# Refining a minibinder against a Desulfovibrio phosphoribosyltransferase domain protein

The target was a phosphoribosyltransferase domain-containing protein from an uncultured Desulfovibrio species. The binding site lay toward the C-terminal end of the sequence used, across several β-strands and their neighboring helices and loops.

Target sequence: MEKLVQTYAAGRLELEIARADLPAEALFDFAERQNPRRVFLFVSKVLGRHIPVTPSVMRDVQQRLADSITLPPDMQTLFVGMAETAVGLGAGVFRRCRETCPDSCYLASTRHTFAAPRLAEFDEAHSHAMRHILYRPRGVTLGEKPLHLVAVDDEMTTGDTFLHLCEALHGAGLPLRRVTRVVIVDWSPAAAKAALPWPGEVISLLQGTWHWTPTPGYPPTPFPARVEQGAGGEPVSRRQDWGRFGMLEPDLQPWPEVREQPGRRVLVLGTGEFVWPPFLLAERLEREGADVRFGATTRSPIKPGLAIRHRLEHGDNYGFGISNYLYNVDPEAYDSIYLCCETGAEALDRELLRHLHKAVVLEYDHA

Starting minibinder: MKKIYILYVKSGDKYRPYIFDDKDKLKEKIENAKKSGDSISLSEFELKDGYSLELQKFKEGNVVLRFKN

Predicted complex (target, then binder):
């Protein structure tokens, strides 16, 4: 059993690692939230959101998780990726499983509102729930066979989000028979895992527990100005969507005209929930010989320090009127930068564009 | 298929993008930037039918790639 200790001004975090397929330091690093519910934060080194990551590392994680999943051939399998952090991870797990699971589809959860039929809605937590919307997938009929749910998130602590998802799908009338919970890191107690009333597996690359000891008398971290962030904003153009209305064919060739010389240092950035088509570009450029990193903008406010060496605050590009952030990006470290958006380029914030002054903006789905 | 070049020229703290479809004009711009001591970054694109590159519509002078199918 490996033991790790991280000291914060606000307290002391102790980790006990029961099982790890990869070293903990390859999977995550430590940061500090501005949200007072939990001071400490694990920042992934394999998701490409807060720390830019090579596409190869991201793909290896997707394949390792996918290869551990039992896929009964007599069931229809629904893969669900949890917004914001795991919609790309979920698509990657689906891509690998799709090779041997033809009766399957992927569905990205979202916080965005569309004029489209909804399948289900659910919340992450009791107190200030982050709402998830699942839209009905196009081109597939759900419910004619027993359903295997493969739910993908970046980590599990209490398991409540997975339970709420399962309850929502069951309440929508889907014949849920098996539930596989897929995370990079599992911090959940055994009792919490056993409480889910559907049979299935929990898949992870690392399993452990954490213990937090607060520093006596330390003042609380101030709340961000915008703490209520539900579904909303202006609808995105909807001729096509990458995963919110279902995905059957995970491989695309977005922006096929984009080329890079071998050995060039390239940054590819997604925005918010829009990460899968940008990741596919990043993956192709790396395969063609470029030295590629993938990252994304996010709504998560994290204090500078520890794993966060740089923070750019900017306005979001979805019309929510909230702050977004870009972490750990030095534009001068790259020869080329591609900033990918599913909104029109005019929705991108001036501060983001000013800092990424040599970025080429790639708009998706302008057919 | 049309080959397009995007050249970024950094003078001081400011990058300016230039779009070329002519290698001779590109080479001339690169030579002038180097004579001035400016840093450069060059990207090449193979622009398929149904796509366009636009410069002048951007808040900070960024280049946008749009599909016009």
């Amino acid at each position: 059993m490996e033991k790790l200790v991280q000291t914060y001004a606000a307290g002391r975090l102790e980790l006990e690692i029961a099982r790890a397929d990869l070293p903990a330091e390859a999977l995550f690093d430590f940061a500090e939230r501005q949200n007072p519910r939990r001071v400490f934060l694990f920042v992934s080194k394999v998701l490409g959101r807060h720390i830019p990551v090579t596409p190869s590392v991201m793909r290896d994680v997707q394949q390792r998780l996918a290869d551990s999943i039992t896929l009964p051939p007599d069931m229809q399998t629904l893969f669900v990726g949890m917004a914001e952090t795991a919609v790309g991870l979920g698509a990657g797990v689906f891509r690998r499983c799709r090779e041997t699971c033809p009766d399957s589809c992927y569905l990205a959860s979202t916080r965005h509102t569309f004029a489209a039929p909804r399948l289900a809605e659910f919340d992450e937590a009791h107190s200030h729930a982050m709402r998830h919307i699942l839209y009905r997938p196009r081109g597939v009929t759900l419910g004619e066979k027993p359903l295997h749910l493969v739910a993908v998130d970046d980590e599990m602590t209490t398991g409540d989000t997975f339970l709420h998802l399962c309850e929502a799908l069951h309440g929508a009338g889907l014949p849920l028979r098996r539930v596989t919970r897929v995370v990079i890191v599992d911090w959940s107690p055994a009792a919490a895992k056993a409480a889910l009333p559907w049979p299935g597996e929990v898949i992870s690359l690392l399993q452990g527990t954490w213990h937090w000891t607060p520093t006596p008398g330390y003042p609380p971290t101030p709340f961000p100005a915008r703490v209520e962030q539900g579904a909303g904003g202006e609808p995105v153009s909807r001729r096509q969507d990458w995963g919110r209305f279902g995905m059957l064919e995970p491989d695309l060739q977005p922006w096929p005209e984009v080329r890079e010389q071998p050995g060039r240092r390239v940054l590819v950035l997604g925005t918010g929930e829009f990460v899968w088509p940008p990741f596919l570009l990043a993956e192709r450029l790396e395969r063609e010989g470029a030295d590629v990193r993938f990252g994304a903008t996010t709504r998560s406010p994290i204090k500078p320090g520890l794993a966060i060496r740089h923070r750019l605050e900017h306005g979001d590009n979805y019309g929510f009127g909230i702050s977004n952030y870009l972490y750990n990006v030095d534009p001068e470290a790259y020869d080329s930068i591609y900033l990918c958006c599913e909104t029109g380029a005019e929705a991108l914030d001036r501060e983001l564009l000013r800092h990424l002054h040599k970025a080429v903006v790639l708009e998706y789905d302008h057919a | 298929m049309k080959k397009i070049y995007i050249l970024y020229v950094k003078s001081g703290d400011k990058y300016r993008p230039y779009i070329f479809d002519d290698k001779d004009k590109l080479k001339e711009k690169i030579e002038n930037a180097k004579k001035s001591g400016d840093s450069i970054s060059l990207s090449e694109f193979e622009l398929k039918d149904g796509y366009s590159l636009e410069l002048q519509k951007f808040k900070e002078g960024n280049v946008v790639l749009r599909f016009k199918n």

Throughout, positions 1 to 69 belong to the binder and positions above 200 to the target. The binder's third and fifth strands initially made backbone hydrogen bonds with the target, at Glu257 and at Val361 and Glu363 respectively.

Each candidate carried one or more swaps on the template, meaning the best design so far. All structures and outcomes came from computation, and none was measured in the laboratory.

## 1. Ser43 to Ile, Glu46 to Asn and Lys68 to Arg

Swapping Ser43 to Ile, Glu46 to Asn and Lys68 to Arg gave higher predicted affinity. In strand 3, Ile43 traded a hydrogen bond with Ser336 for nonpolar contact with Tyr338, while Asn46 kept the backbone bond to Glu257. In strand 5, Lys68 had only grazed His366, whereas arginine formed a salt bridge with Glu363. The contributions could not be separated, and all three swaps entered the template.

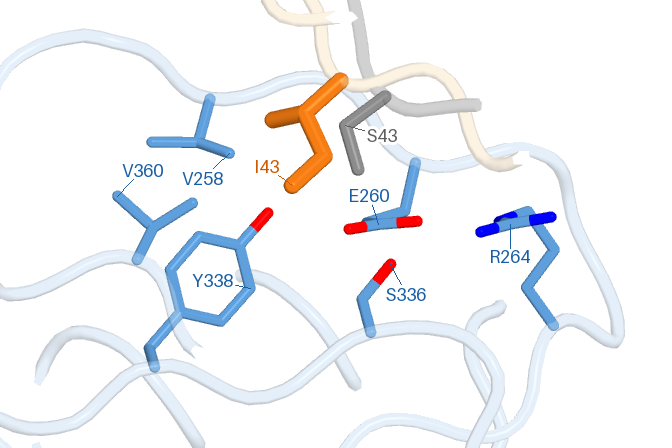
Ser43 to Ile, with the old side chain gray, the new one orange and target residues, including Ser336 and Tyr338, blue. These views use one predicted model apiece and draw its polar contacts as dashes; the description keeps to bonds found in a majority of the models.

## 2. Asp13 to Glu and Ile43 to Pro

With Asp13 changed to Glu and Ile43 to Pro, predicted affinity was far lower. The complex could not be modelled reliably. Loop residue Asp13 had made no lasting contact, while Ile43 had rested against Tyr338. Proline lacks a backbone NH and may have distorted strand 3, although neither swap was tested alone. The template was retained.

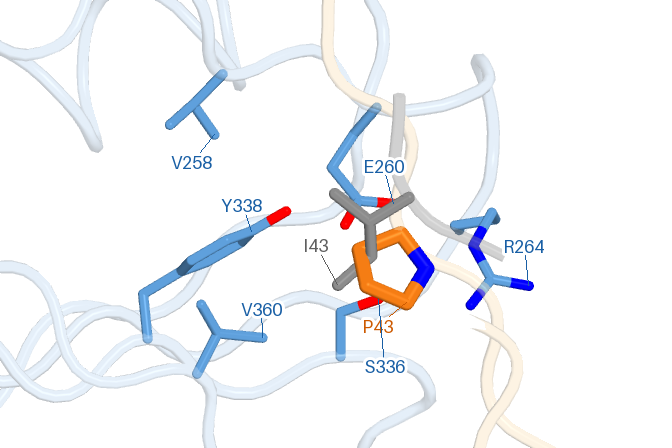
Ile43 to Pro, near target residues Val258, Ser336 and Tyr338.

## 3. Ser41 to Tyr

The swap of Ser41 to Tyr lowered predicted affinity. This strand 3 serine had hydrogen-bonded to Arg264 and the backbone of Asp335, but tyrosine merely leaned against Asp335. Binder Glu44 and Leu65 also lost backbone bonds to Arg259 and Glu363. The ring was probably too bulky for this polar spot, and it was not kept.

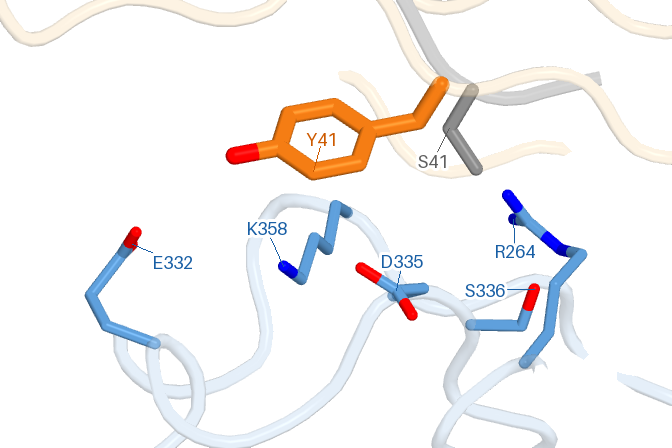
Ser41 to Tyr, beside target residues Arg264, Asp335 and Ser336.

## 4. Phe58 to Leu and Asn62 to Lys

Changing Phe58 to Leu and Asn62 to Lys made predicted affinity much lower. In strand 4, the smaller Leu58 still touched Ala345 and Glu346 but no longer reached Leu353. In strand 5, Asn62 had bonded to the backbone of Leu356 and Ala359, whereas the longer lysine bonded to that of Leu353 and His357. Either change could have disturbed the fit around Leu353, and neither was carried forward.

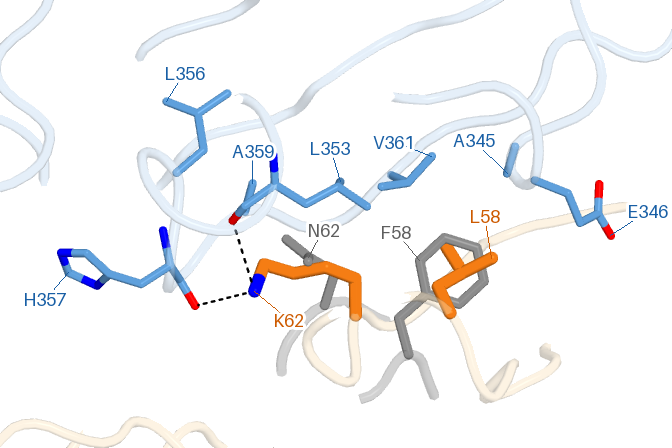
Phe58 to Leu and Asn62 to Lys, with target residues Ala345, Leu353 and His357.

## 5. Asp13 to Lys and Glu44 to Thr

The candidate combining Asp13 to Lys with Glu44 to Thr had lower predicted affinity. Position 13 still made no stable contact. Glu44 had paired its backbone with that of Arg259, but threonine only brushed Glu257 and Arg259, and binder Leu65 lost its backbone bond to Glu363. Looser strand pairing was a plausible cause, though the charge reversal at 13 could also have mattered. The template stood.

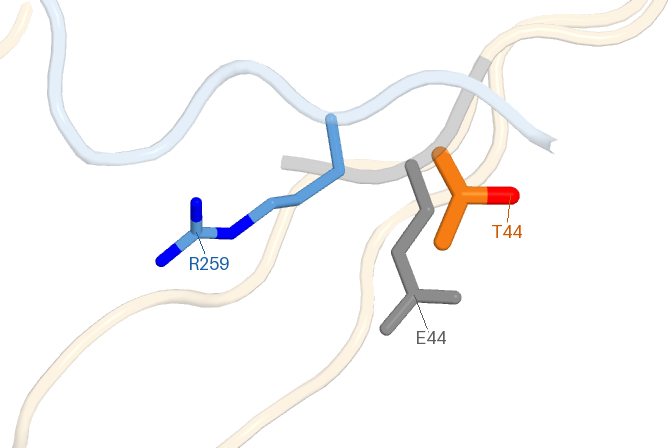
Glu44 to Thr, next to target Arg259.

## 6. Glu44 to Asp, Phe45 to Met and Leu65 to Gln

Together, Glu44 to Asp, Phe45 to Met and Leu65 to Gln lowered predicted affinity sharply. No trustworthy binding arrangement emerged. In the template, Glu44 paired with Arg259, Phe45 touched Val258, and Leu65 lay against Val360 and Leu362. Aspartate suits strands poorly, methionine is more flexible than phenylalanine, and glutamine is polar, so each might have weakened the pairing or its nonpolar support. All three were discarded.

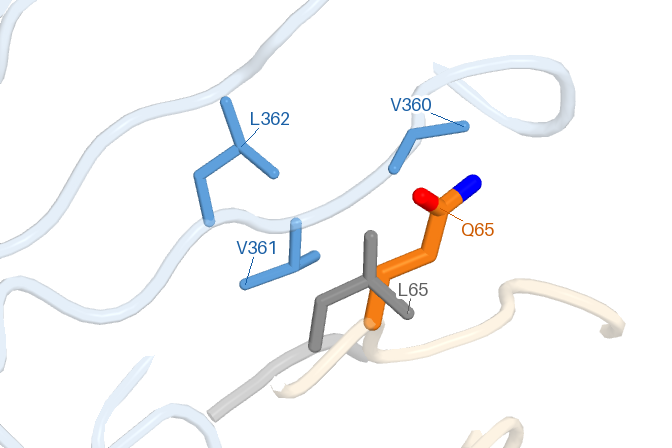
Leu65 to Gln, alongside target residues Val360, Val361 and Leu362.

## 7. Ser41 to Asn and Tyr51 to Trp

After the swaps Ser41 to Asn and Tyr51 to Trp, predicted affinity was higher. Asn41 preserved serine's bonds to Arg264 and the Asp335 backbone, nestled against Asp335 and added a hydrogen bond to Ser336. Its amide reaches farther than a serine hydroxyl and offers separate donor and acceptor groups. In a loop, Trp51 lightly touched Pro254 and Trp255, where tyrosine had made no lasting contact. Both swaps joined the template, their separate shares unresolved.

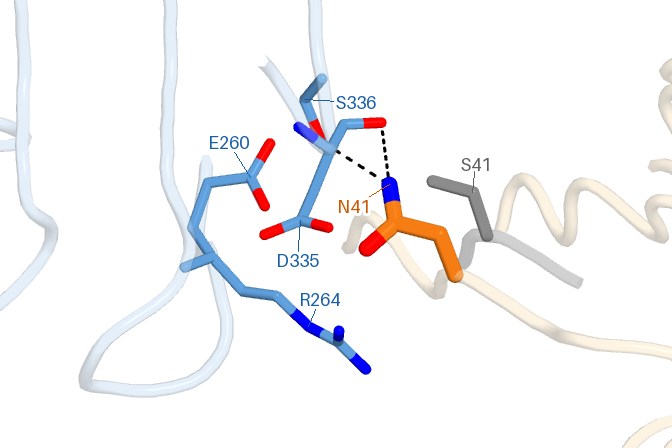
Ser41 to Asn, among target residues Arg264, Asp335 and Ser336.

## 8. Asn69 to Asp

Changing Asn69 to Asp raised predicted affinity. Neither residue, at the binder's C-terminus, held a steady contact with the target, so local contacts did not explain the gain. Elsewhere, binder Phe58 gained contact with Glu346 and Glu60 with Arg354, while Asn62 lost a bond to the His357 backbone. Asp69 was carried forward.

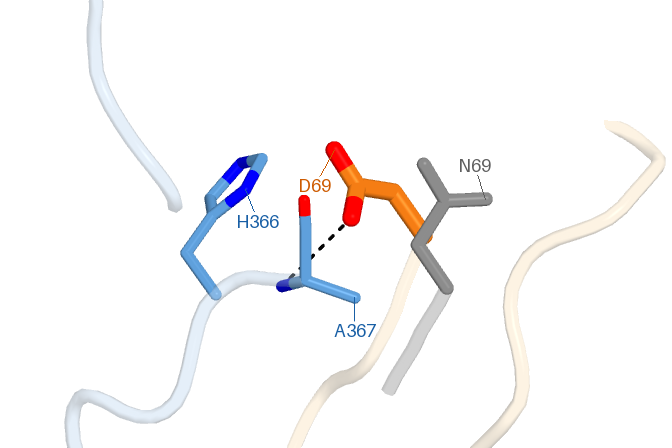
Asn69 to Asp, with target residues His366 and Ala367.

## 9. Lys59 to Asp

The swap of Lys59 to Asp left predicted affinity essentially unchanged. This strand 4 position did not engage the target consistently in either form, which probably explained its tolerance of a charge reversal. The template kept lysine.

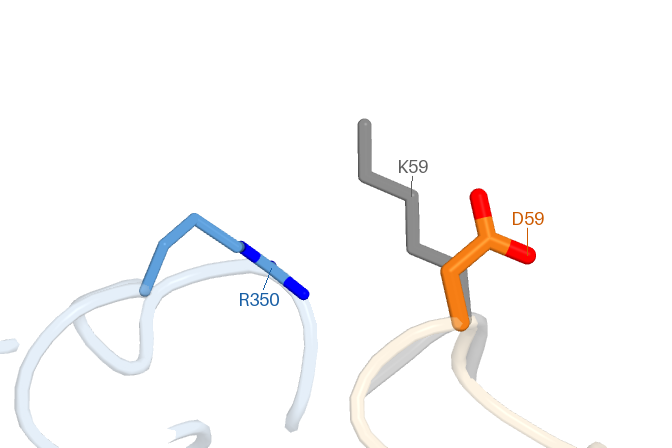
Lys59 to Asp, shown with target Arg350.

## 10. Asn41 to Ser

Returning Asn41 to Ser gave far lower predicted affinity. Serine still bonded to Arg264 and the Asp335 backbone, but lost the hydrogen bond to Ser336 and the close fit against Asp335. Because Trp51 remained, this comparison isolated the value of Asn41, which stayed in the template. Asparagine apparently supplied the reach that serine lacked without the bulk of tyrosine.

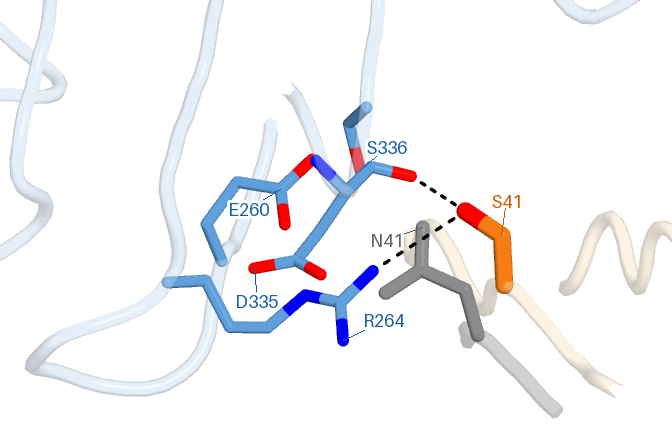
Asn41 to Ser, facing target residues Arg264, Asp335 and Ser336.

## 11. Ile43 to Leu

When Ile43 was changed to Leu, predicted affinity was lower. The side chain shifted from Tyr338 to Val360. Binder Phe45 picked up Tyr338 but lost Leu362, and Asn41 no longer sat snugly against Asp335. Since the two isomers are similarly nonpolar, isoleucine's β-branched shape seemed to matter, and it was retained.

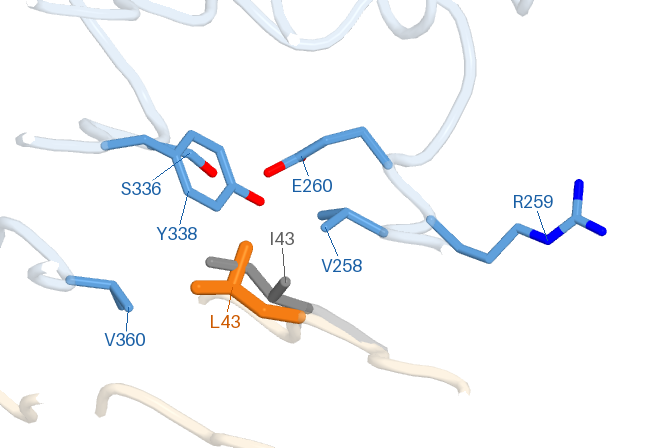
Ile43 to Leu, near target residues Tyr338 and Val360.

## 12. Asn46 to Glu and Asp69 to Asn

Reverting Asn46 to Glu and Asp69 to Asn lowered predicted affinity greatly. Glu46 kept the backbone bond to Glu257 and even formed a salt bridge with Arg259, but binder Trp51 lost contact with Trp255 and Pro256. Position 69 again had no steady partner. Candidate 8 suggested that removing Asp69 accounted for some of the loss, leaving the share of Glu46 uncertain. The template was unchanged.

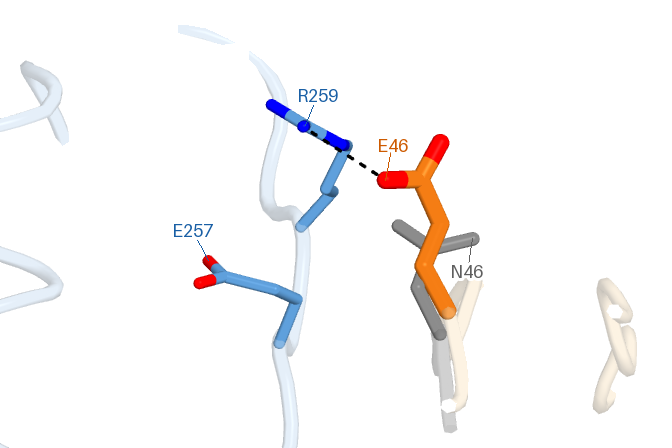
Asn46 to Glu, beside target residues Glu257 and Arg259.

## 13. Asn62 to Ser

Swapping Asn62 to Ser produced higher predicted affinity. Asparagine had touched Leu353 and Val361 and bonded to the backbone of Leu356 and Ala359, whereas serine simply rested on Ala359. However, neighboring Val63 gained a backbone bond to Ala359, and binder Glu60 gained contact with Arg350 and a salt bridge to Arg354. The smaller side chain may have let strand 5 pair more fully. This candidate became the template.

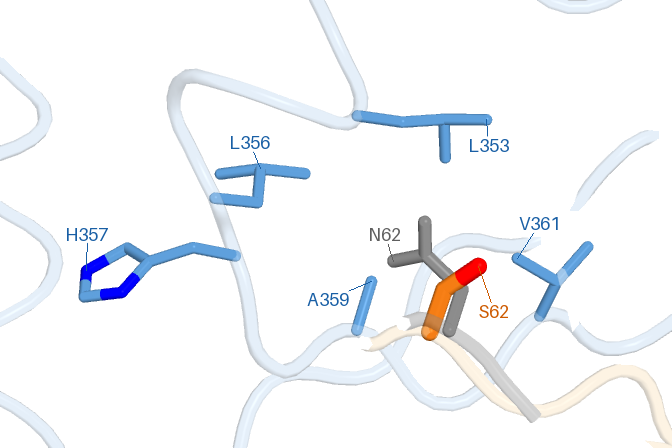
Asn62 to Ser, with target residues Leu353, Leu356, Ala359 and Val361.

## 14. Phe58 to Leu and Val64 to Ile

With Phe58 changed to Leu and Val64 to Ile, predicted affinity stayed about level. Leu58 touched Leu353 but not Ala345 or Glu346, while Ile64 in strand 5 kept Ala345 and Val361 but lost Glu363. New contacts from binder Phe45 and Leu65 to Val360 may have compensated. The result pointed to Lys62 as the likelier cause of the drop in candidate 4, although Leu58 was never tested alone. Neither swap was adopted.

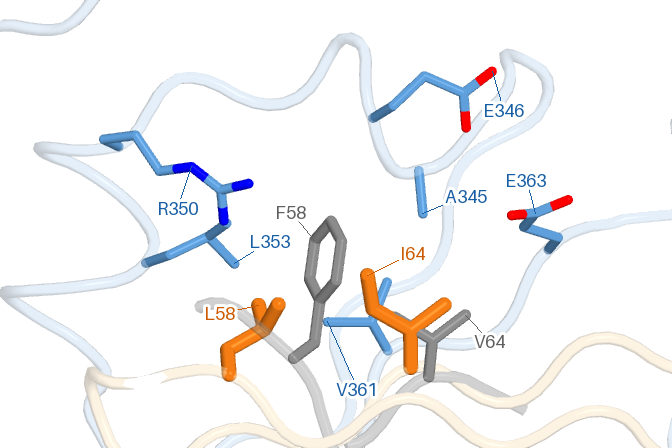
Phe58 to Leu and Val64 to Ile, with target residues Ala345, Leu353, Val361 and Glu363.

## The resulting design

Candidate 13 was the best overall, with a confidently modelled interface and far higher predicted affinity than the start. It carried Asn41, Ile43, Asn46, Trp51, Ser62, Arg68 and Asp69.

Final sequence: MKKIYILYVKSGDKYRPYIFDDKDKLKEKIENAKKSGDSINLIEFNLKDGWSLELQKFKEGSVVLRFRD

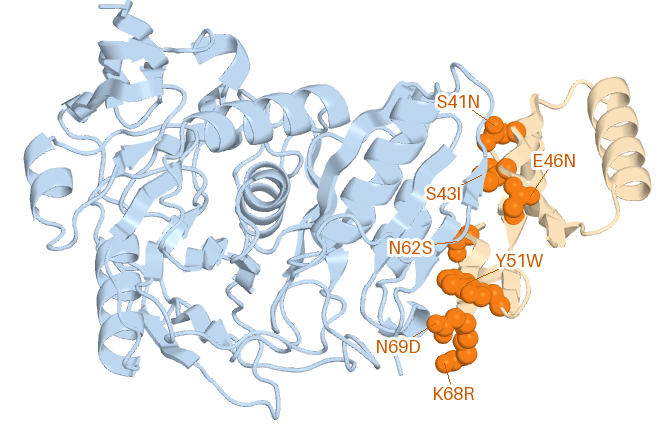
The whole complex, with the target pale blue, the binder pale orange and side chains that differ from the start as orange spheres.

## What this target wants from a binder

The predictions favored backbone pairing along two strands, with binder positions 44 and 46 meeting Arg259 and Glu257, and positions 63 and 65 meeting Ala359, Val361 and Glu363. Nonpolar side chains supported this pairing: Ile43 on Tyr338, Phe45 on Val258, Val64 on Val361, Leu65 on Leu362 and Phe67 on Trp255. Phe58 covered the helical surface at Ala345 and Leu353, while Tyr8 and Tyr15 lay against Lys358.

Complementary charges surrounded these contacts, linking binder Lys10 to Glu332, Glu60 to Arg350 and Arg354, and Arg66 to Glu346 and Glu363. Asp69 formed a salt bridge with Arg239 in the final model, a possible reason for its benefit that was not evident when it was introduced.

The clearest predicted preferences were a medium-sized amide at 41, β-branched isoleucine at 43, a small residue at 62 and an acidic one at 69. The models disfavored serine or tyrosine at 41 and leucine at 43. With less certainty, because the swaps came in groups, they also argued against proline at 43, threonine or aspartate at 44, lysine at 62 and a polar side chain at 65.